Biochemist: The target is S015, from Gammaproteobacteria: MLGQNQTEIHQFDVCGRVYYRGVNYTEKEGELAVETVEATSHDEAEALFKSLQDEYARECNRTVERIDITFTIDLTIAESDNDEPYLVM

The starting antibody Fv is: VH: EVQLVQSGAEVKKPGESLKISCKGSGYTSIALFIGWVRQMPGKGLEWMGIILVSDSMTRYSPSFQGQVTISADKSITTAYLQWSSLKASDTAMYYCARVYFRRRSRFDHWGQGTLVTVSS VL: DIVMTQTPLSSPVTLGQPASISCRSSQSLLYLSGRTRLYWLQQRPGQPPRLLIYEVSHRDSGVPDRFSGSGAGTDFTLKISRVEAEDVGVYYCMQERNAVYTFGGGTKVEIK

Co-folded model of the target and the binder:
Amino acid sequence: MLGQNQTEIHQFDVCGRVYYRGVNYTEKEGELAVETVEATSHDEAEALFKSLQDEYARECNRTVERIDITFTIDLTIAESDNDEPYLVM
Amino acid sequence: EVQLVQSGAEVKKPGESLKISCKGSGYTSIALFIGWVRQMPGKGLEWMGIILVSDSMTRYSPSFQGQVTISADKSITTAYLQWSSLKASDTAMYYCARVYFRRRSRFDHWGQGTLVTVSS
Amino acid sequence: DIVMTQTPLSSPVTLGQPASISCRSSQSLLYLSGRTRLYWLQQRPGQPPRLLIYEVSHRDSGVPDRFSGSGAGTDFTLKISRVEAEDVGVYYCMQERNAVYTFGGGTKVEIK
Repeated sequence: MLGQNQTEIHQFDVCGRVYYRGVNYTEKEGELAVETVEATSHDEAEALFKSLQDEYARECNRTVERIDITFTIDLTIAESDNDEPYLVM
Repeated sequence: EVQLVQSGAEVKKPGESLKISCKGSGYTSIALFIGWVRQMPGKGLEWMGIILVSDSMTRYSPSFQGQVTISADKSITTAYLQWSSLKASDTAMYYCARVYFRRRSRFDHWGQGTLVTVSS
Repeated sequence: DIVMTQTPLSSPVTLGQPASISCRSSQSLLYLSGRTRLYWLQQRPGQPPRLLIYEVSHRDSGVPDRFSGSGAGTDFTLKISRVEAEDVGVYYCMQERNAVYTFGGGTKVEIK
């Protein structure tokens, strides 16, 4: 079902690992980043998240080298489905 | 019902190591973050750091970076707070609290607290 | 490095009277997302903290409607319309930015 025209704004939480140029990461540690963004799709939400991380980096005189997305969650859909947390499967 | 259950009170001497735990029951570890909060006797709340239980990704408060280790065991939905060498100034109540980024609320469930006393 | 400053430090209140607690951030909490991640917690004596208000003005489940939050930018307020004995405790504001959290110093509400 995913190919519809989307004009509705949803809230998304995007979580990722941000890697900065010149920082020596011993493994795939990165730095945790989480933002809530308004978007019409998962792809747009991730793009906005990445743009925000670039902006935050510039504020601190840093450059983002890579971002690995951990998850992207549509809060509009998740909230309407259930307020209960998921149970252990 | 969702619960965060912390390990029991600890009485330690300076220089000793310690690992305390926070177990989530009734949760999957997917998208579950556990945050740790210190409250020194008679003082306010201080955020120490947060961990994503499913992959152990962490973020520390600058004040606690290098002072403690936060870890997790996703198979039992448990987060840990650990000191390699305790100081008397580590005497405090330590709380864990959950964050689900699937929700707009934050710190909506708290553990009961673990009292750590470090004295000679 | 966001600093959260609460006033007053202590708020003695007569039962049934209103209380008002202020929280100020060192920089705007209005982010590009359009959301303001400002929260209020209550800690009753001898108990863990409890979430009261999320995102400025939304009450968490089970929180009485005598609690209300408001504000924008750098200035935020928690109000208790009629203080009850069970409202005694310390109230904290908290902000979230990119999974970094900062608490205010706390405001003690007590019955005089």

Structural biologist: All structures and binding effects here are computed rather than measured, and may be mistaken.

Biochemist: Numbering each chain sequentially, heavy T28 has no steady target contact. What is the expected effect of T28S?

Structural biologist: Essentially none, so the parent, our best design so far, stays. Serine only grazes target E84.

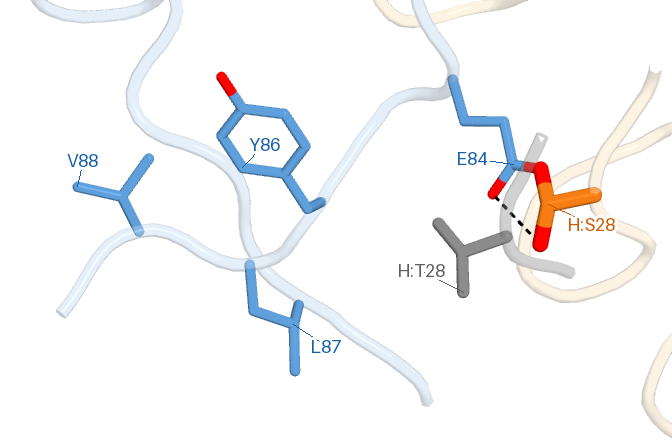
Heavy T28S, with the old side chain gray, the new orange, and target E84, Y86, L87 and V88 blue. Here and below, any dashes link polar atoms that lie close in one sampled model; a bond that most other predictions lack is treated as absent in the text.

Biochemist: Heavy R59 rests against target L32 and hydrogen-bonds to its backbone. Would R59L be a step backward?

Structural biologist: Yes, predicted binding worsens. No reliable pose emerges, but leucine's side chain cannot make that bond, which may matter.

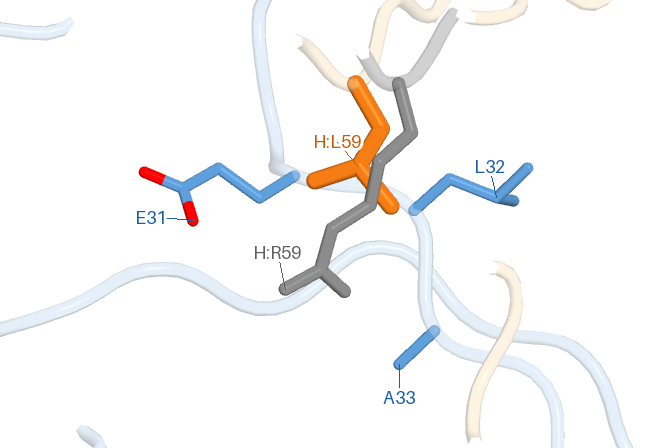
Heavy R59L beside target E31, L32 and A33.

Biochemist: Light R97 touches target Y56 and forms a salt bridge with E59. Is binding impaired by R97W?

Structural biologist: Yes, it is predicted to suffer. Tryptophan's placement is uncertain; losing the charge pair is a plausible cause.

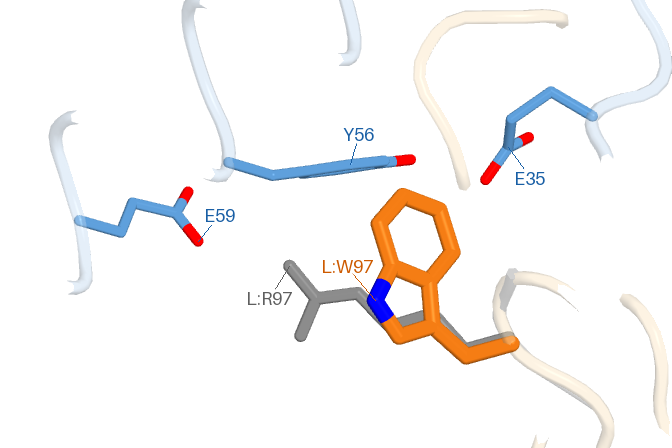
Light R97W overlaid on the parent's pose, with target E35, Y56 and E59.

Biochemist: Heavy A31, in CDR-H1, makes no lasting contact. What should A31Y do?

Structural biologist: It is expected to enhance binding greatly, and becomes the parent. Tyrosine meets target F71 and Y86, probably covering aromatic surface that alanine cannot reach. Heavy R59 also gains bonds to target Y20 and E31.

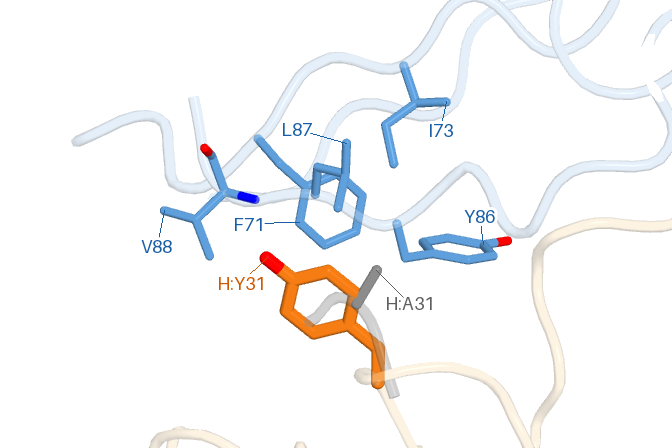
Heavy A31Y near target F71, I73 and Y86.

Biochemist: With heavy Y31 against target F71 and Y86, would Y31G be a setback?

Structural biologist: Yes, modelled binding worsens sharply. Glycine loses both contacts, and heavy F33 loses target V34, suggesting that the tyrosine also supports nearby packing.

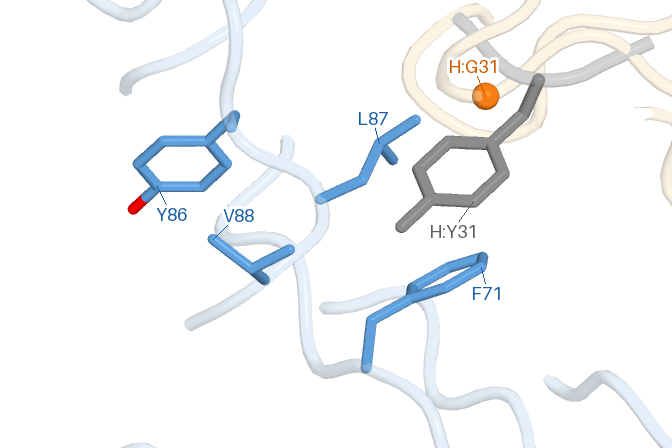
Heavy Y31G with target F71 and Y86.

Biochemist: Heavy M57, in CDR-H2, touches target G16, R17, L32 and T70. Is binding impaired by M57D?

Structural biologist: Not at all; it is predicted to improve, making this the parent. Aspartate keeps contact with target R17 and L32 and forms a salt bridge with R17. That pairing may outweigh the bridge heavy R59 loses to target E31.

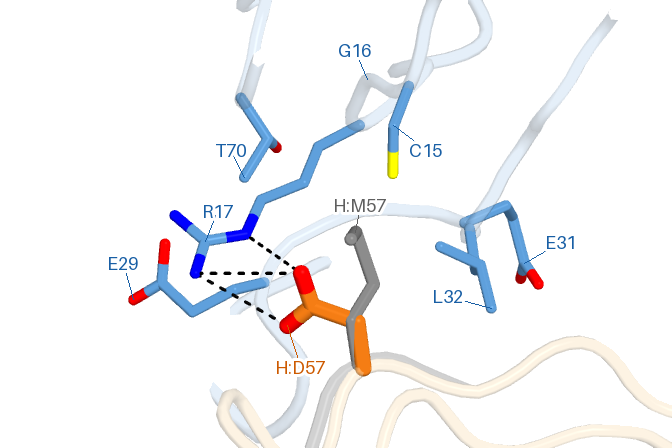
Heavy M57D among target G16, R17, L32 and T70.

Biochemist: Heavy F33 nestles among target C15, L32, V34 and F71. What is expected of F33W?

Structural biologist: Greatly diminished binding in the prediction, with no dependable pose. The larger ring may not fit this hydrophobic patch.

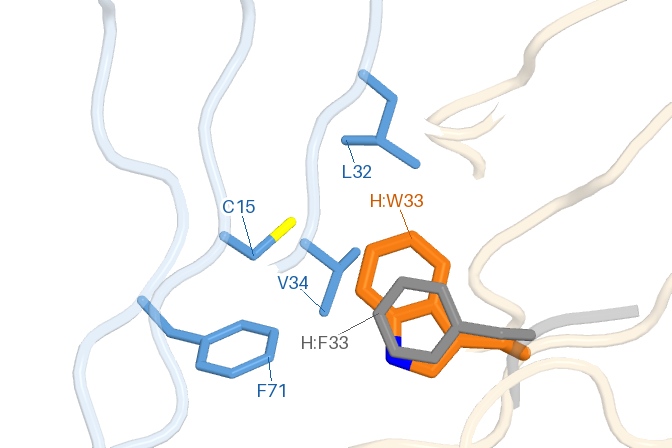
Heavy F33W with target C15, L32, V34 and F71.

Biochemist: Heavy D57 pairs with target R17, while heavy R102, in CDR-H3, pairs with target D83 and touches E79 and P85. Would D57L+R102G be a step backward?

Structural biologist: No, a predicted step forward, and the new parent. Leucine lies against target R17, E31 and L32, while glycine only brushes the target. Heavy R59 regains its bridge to target E31. Better packing or a freer loop could help, but neither replacement can be credited alone.

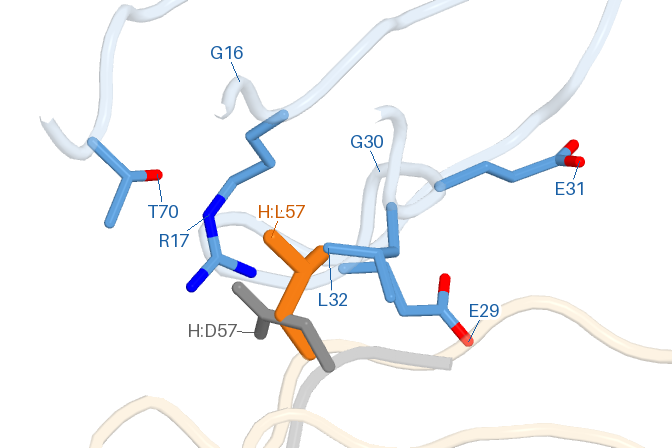
Heavy D57L beside target R17, E31 and L32.

Biochemist: Heavy T28 now shares a backbone hydrogen bond with target M89, and heavy Y31 touches target F71, I73 and Y86. Does T28S+Y31R impair binding?

Structural biologist: No, predicted binding is preserved, and the parent stays. Serine skims target P85 and L87. Arginine retains F71 and I73 and pairs with target D83, so its long side chain may substitute for the ring.

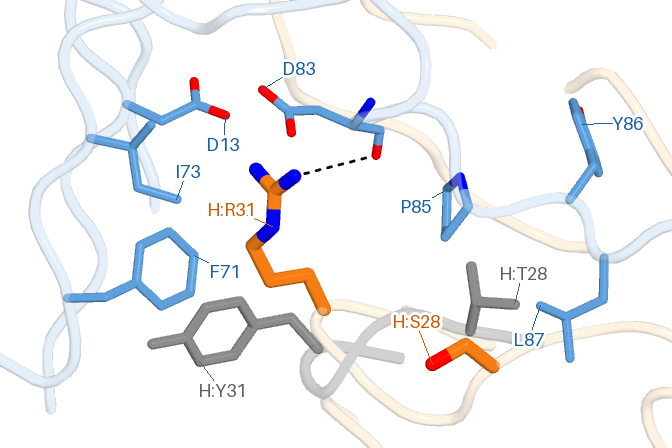
Heavy T28S+Y31R with target F71, I73, D83, P85 and L87.

Biochemist: Heavy Y100 hydrogen-bonds to target E79 and touches P85 and Y86; light R35 hydrogen-bonds to target T36. What should heavy Y100T + light R35Q do?

Structural biologist: No real effect is expected, so neither is kept. Threonine has no steady contact, and glutamine hardly reaches T36. A new backbone hydrogen bond from heavy G102 to target D13 may compensate.

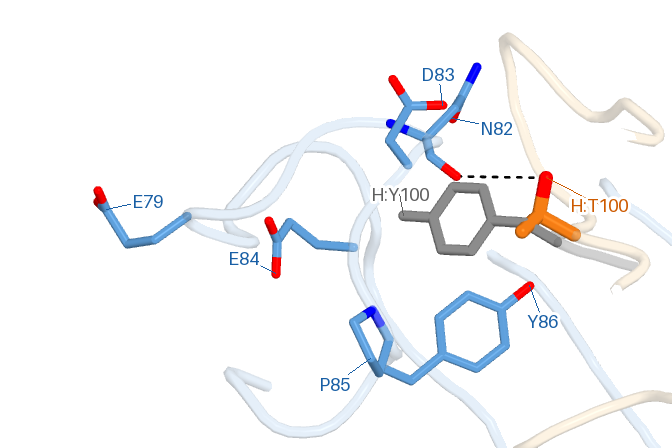
Heavy Y100T near target E79, P85 and Y86.

Biochemist: Heavy L57 lies against target R17, E31 and L32. Would L57R set the binder back?

Structural biologist: Yes, computed binding is far worse. The pose is uncertain, but repulsion from target R17 could explain why methionine, aspartate and leucine are accommodated and arginine is not.

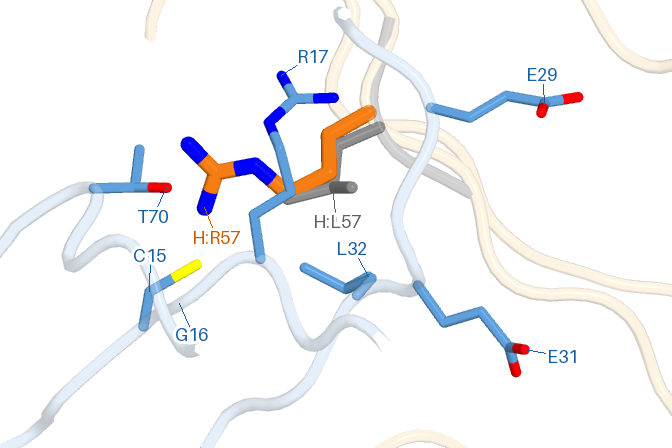
Heavy L57R overlaid on the parent's pose, with target R17, E31 and L32.

Biochemist: Heavy F101 contacts target V34 and Y86, and light S33 grazes target T36. Is binding impaired by heavy F101H + light S33N?

Structural biologist: No, it holds in the prediction, and the parent stays. Histidine touches target V34 and E35 and bonds through its backbone to Y86; asparagine bonds to T36's backbone. Light E96 comes near the like-charged target E35, perhaps offsetting those gains.

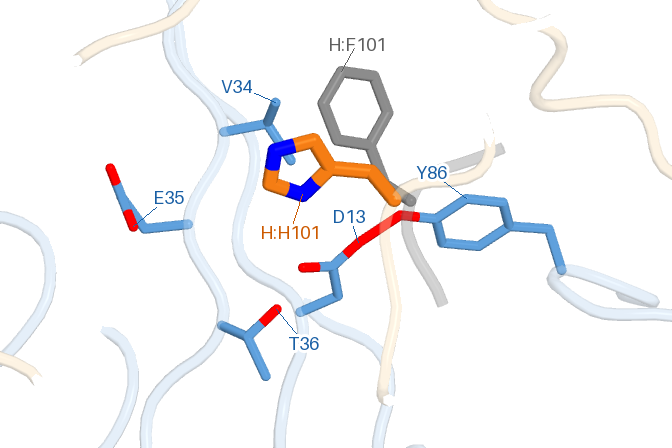
Heavy F101H with target V34, E35 and Y86.

Biochemist: Heavy R103 touches target Q11 and L75 and forms a salt bridge with E79. What is the expected effect of R103S?

Structural biologist: About none, so it is not carried forward. Serine hydrogen-bonds to E79 through both backbone and side chain, and heavy D55 gains a bridge to target R17, which together may cover the loss.

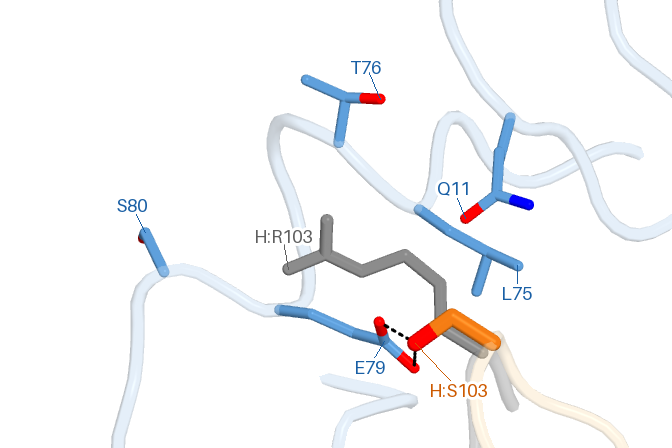
Heavy R103S beside target Q11, L75 and E79.

Biochemist: Heavy S29 touches target Y86 and hydrogen-bonds to its backbone. Would S29R be a step backward?

Structural biologist: No, the prediction is more like standing still, with the parent unchanged. Arginine finds no steady partner, suggesting that serine's bond is dispensable.

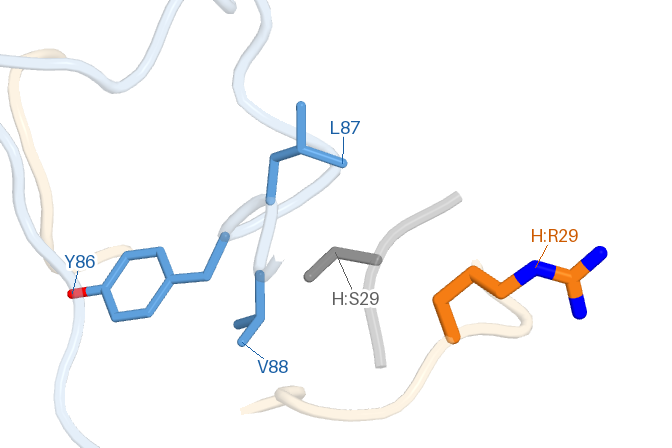
Heavy S29R near target Y86, L87 and V88.

Biochemist: Heavy R59 bonds to target Y20, E31 and the L32 backbone; light R37 hydrogen-bonds to target T36. Does heavy R59H + light R37Q impair binding?

Structural biologist: Yes, severely, as modelled. Histidine scarcely reaches L32, and glutamine has no lasting contact. Losing the heavy R59 network is a likely cause, consistent with R59L, but this trial cannot separate the replacements.

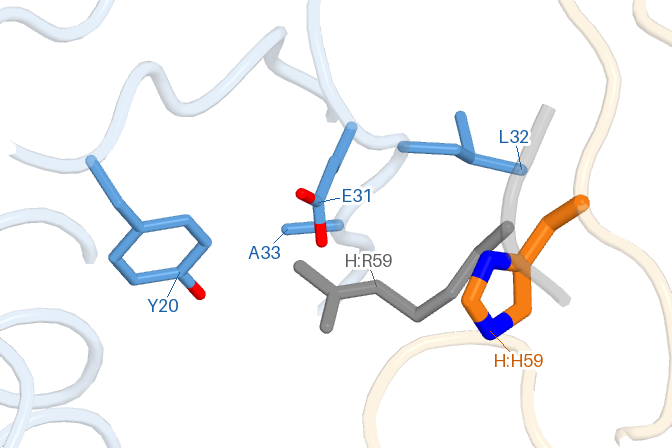
Heavy R59H with target Y20, E31 and L32.

Biochemist: Given heavy S29's bond to the target Y86 backbone, what should S29A do?

Structural biologist: Binding is expected to stay about level, so serine remains. Alanine touches target L87, and heavy I30 gains a backbone bond with target Y86, possibly standing in for the lost one.

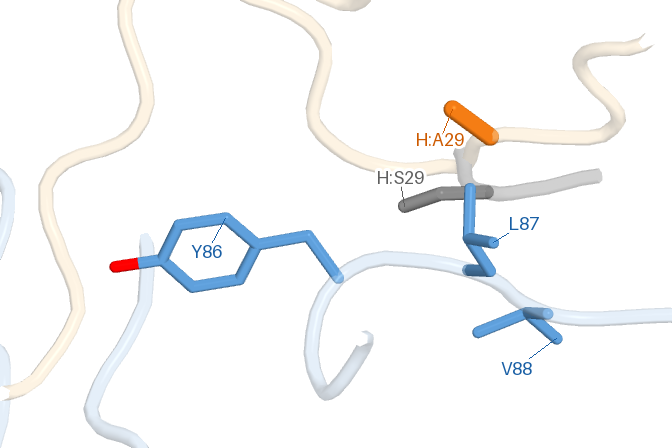
Heavy S29A beside target Y86, L87 and V88.

Biochemist: Which design ranks best overall?

Structural biologist: The one carrying heavy A31Y+M57L+R102G relative to the start, with far better predicted binding and a confidently modelled interface: VH: EVQLVQSGAEVKKPGESLKISCKGSGYTSIYLFIGWVRQMPGKGLEWMGIILVSDSLTRYSPSFQGQVTISADKSITTAYLQWSSLKASDTAMYYCARVYFGRRSRFDHWGQGTLVTVSS VL: DIVMTQTPLSSPVTLGQPASISCRSSQSLLYLSGRTRLYWLQQRPGQPPRLLIYEVSHRDSGVPDRFSGSGAGTDFTLKISRVEAEDVGVYYCMQERNAVYTFGGGTKVEIK

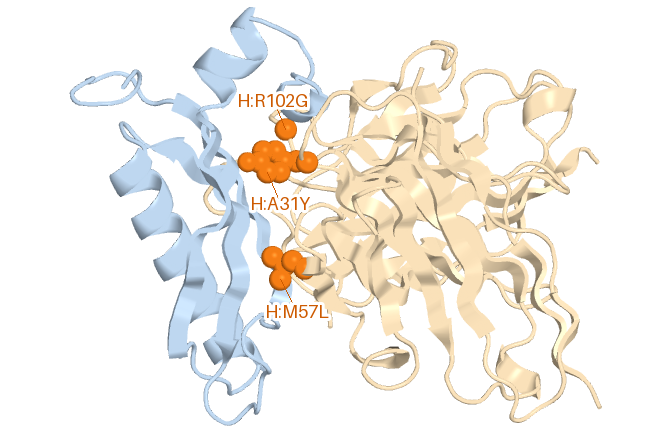
The whole final complex, with the target pale blue, the binder pale orange, and side chains that differ from the start as orange spheres.

Biochemist: What does this target want from a binder?

Structural biologist: The predictions favor a large side chain at heavy 31 that reaches target F71 and I73: tyrosine, or arginine in the company of heavy T28S. They favor phenylalanine at heavy 33 against target L32, V34 and F71, arginine at heavy 59 for target Y20, E31 and the L32 backbone, and arginine at light 97 for target Y56 and E59. At heavy 57, aspartate outranks methionine, and leucine paired with glycine at heavy 102 ranks higher still.

Heavy 28, 29 and 103 tolerate the replacements tried, as do heavy 100 and 101 and light 33 and 35 in their pairs. The predictions argue against tiny residues at heavy 31, tryptophan at heavy 33 or light 97, positive charge at heavy 57, and giving up heavy R59, whether alone or together with light R37.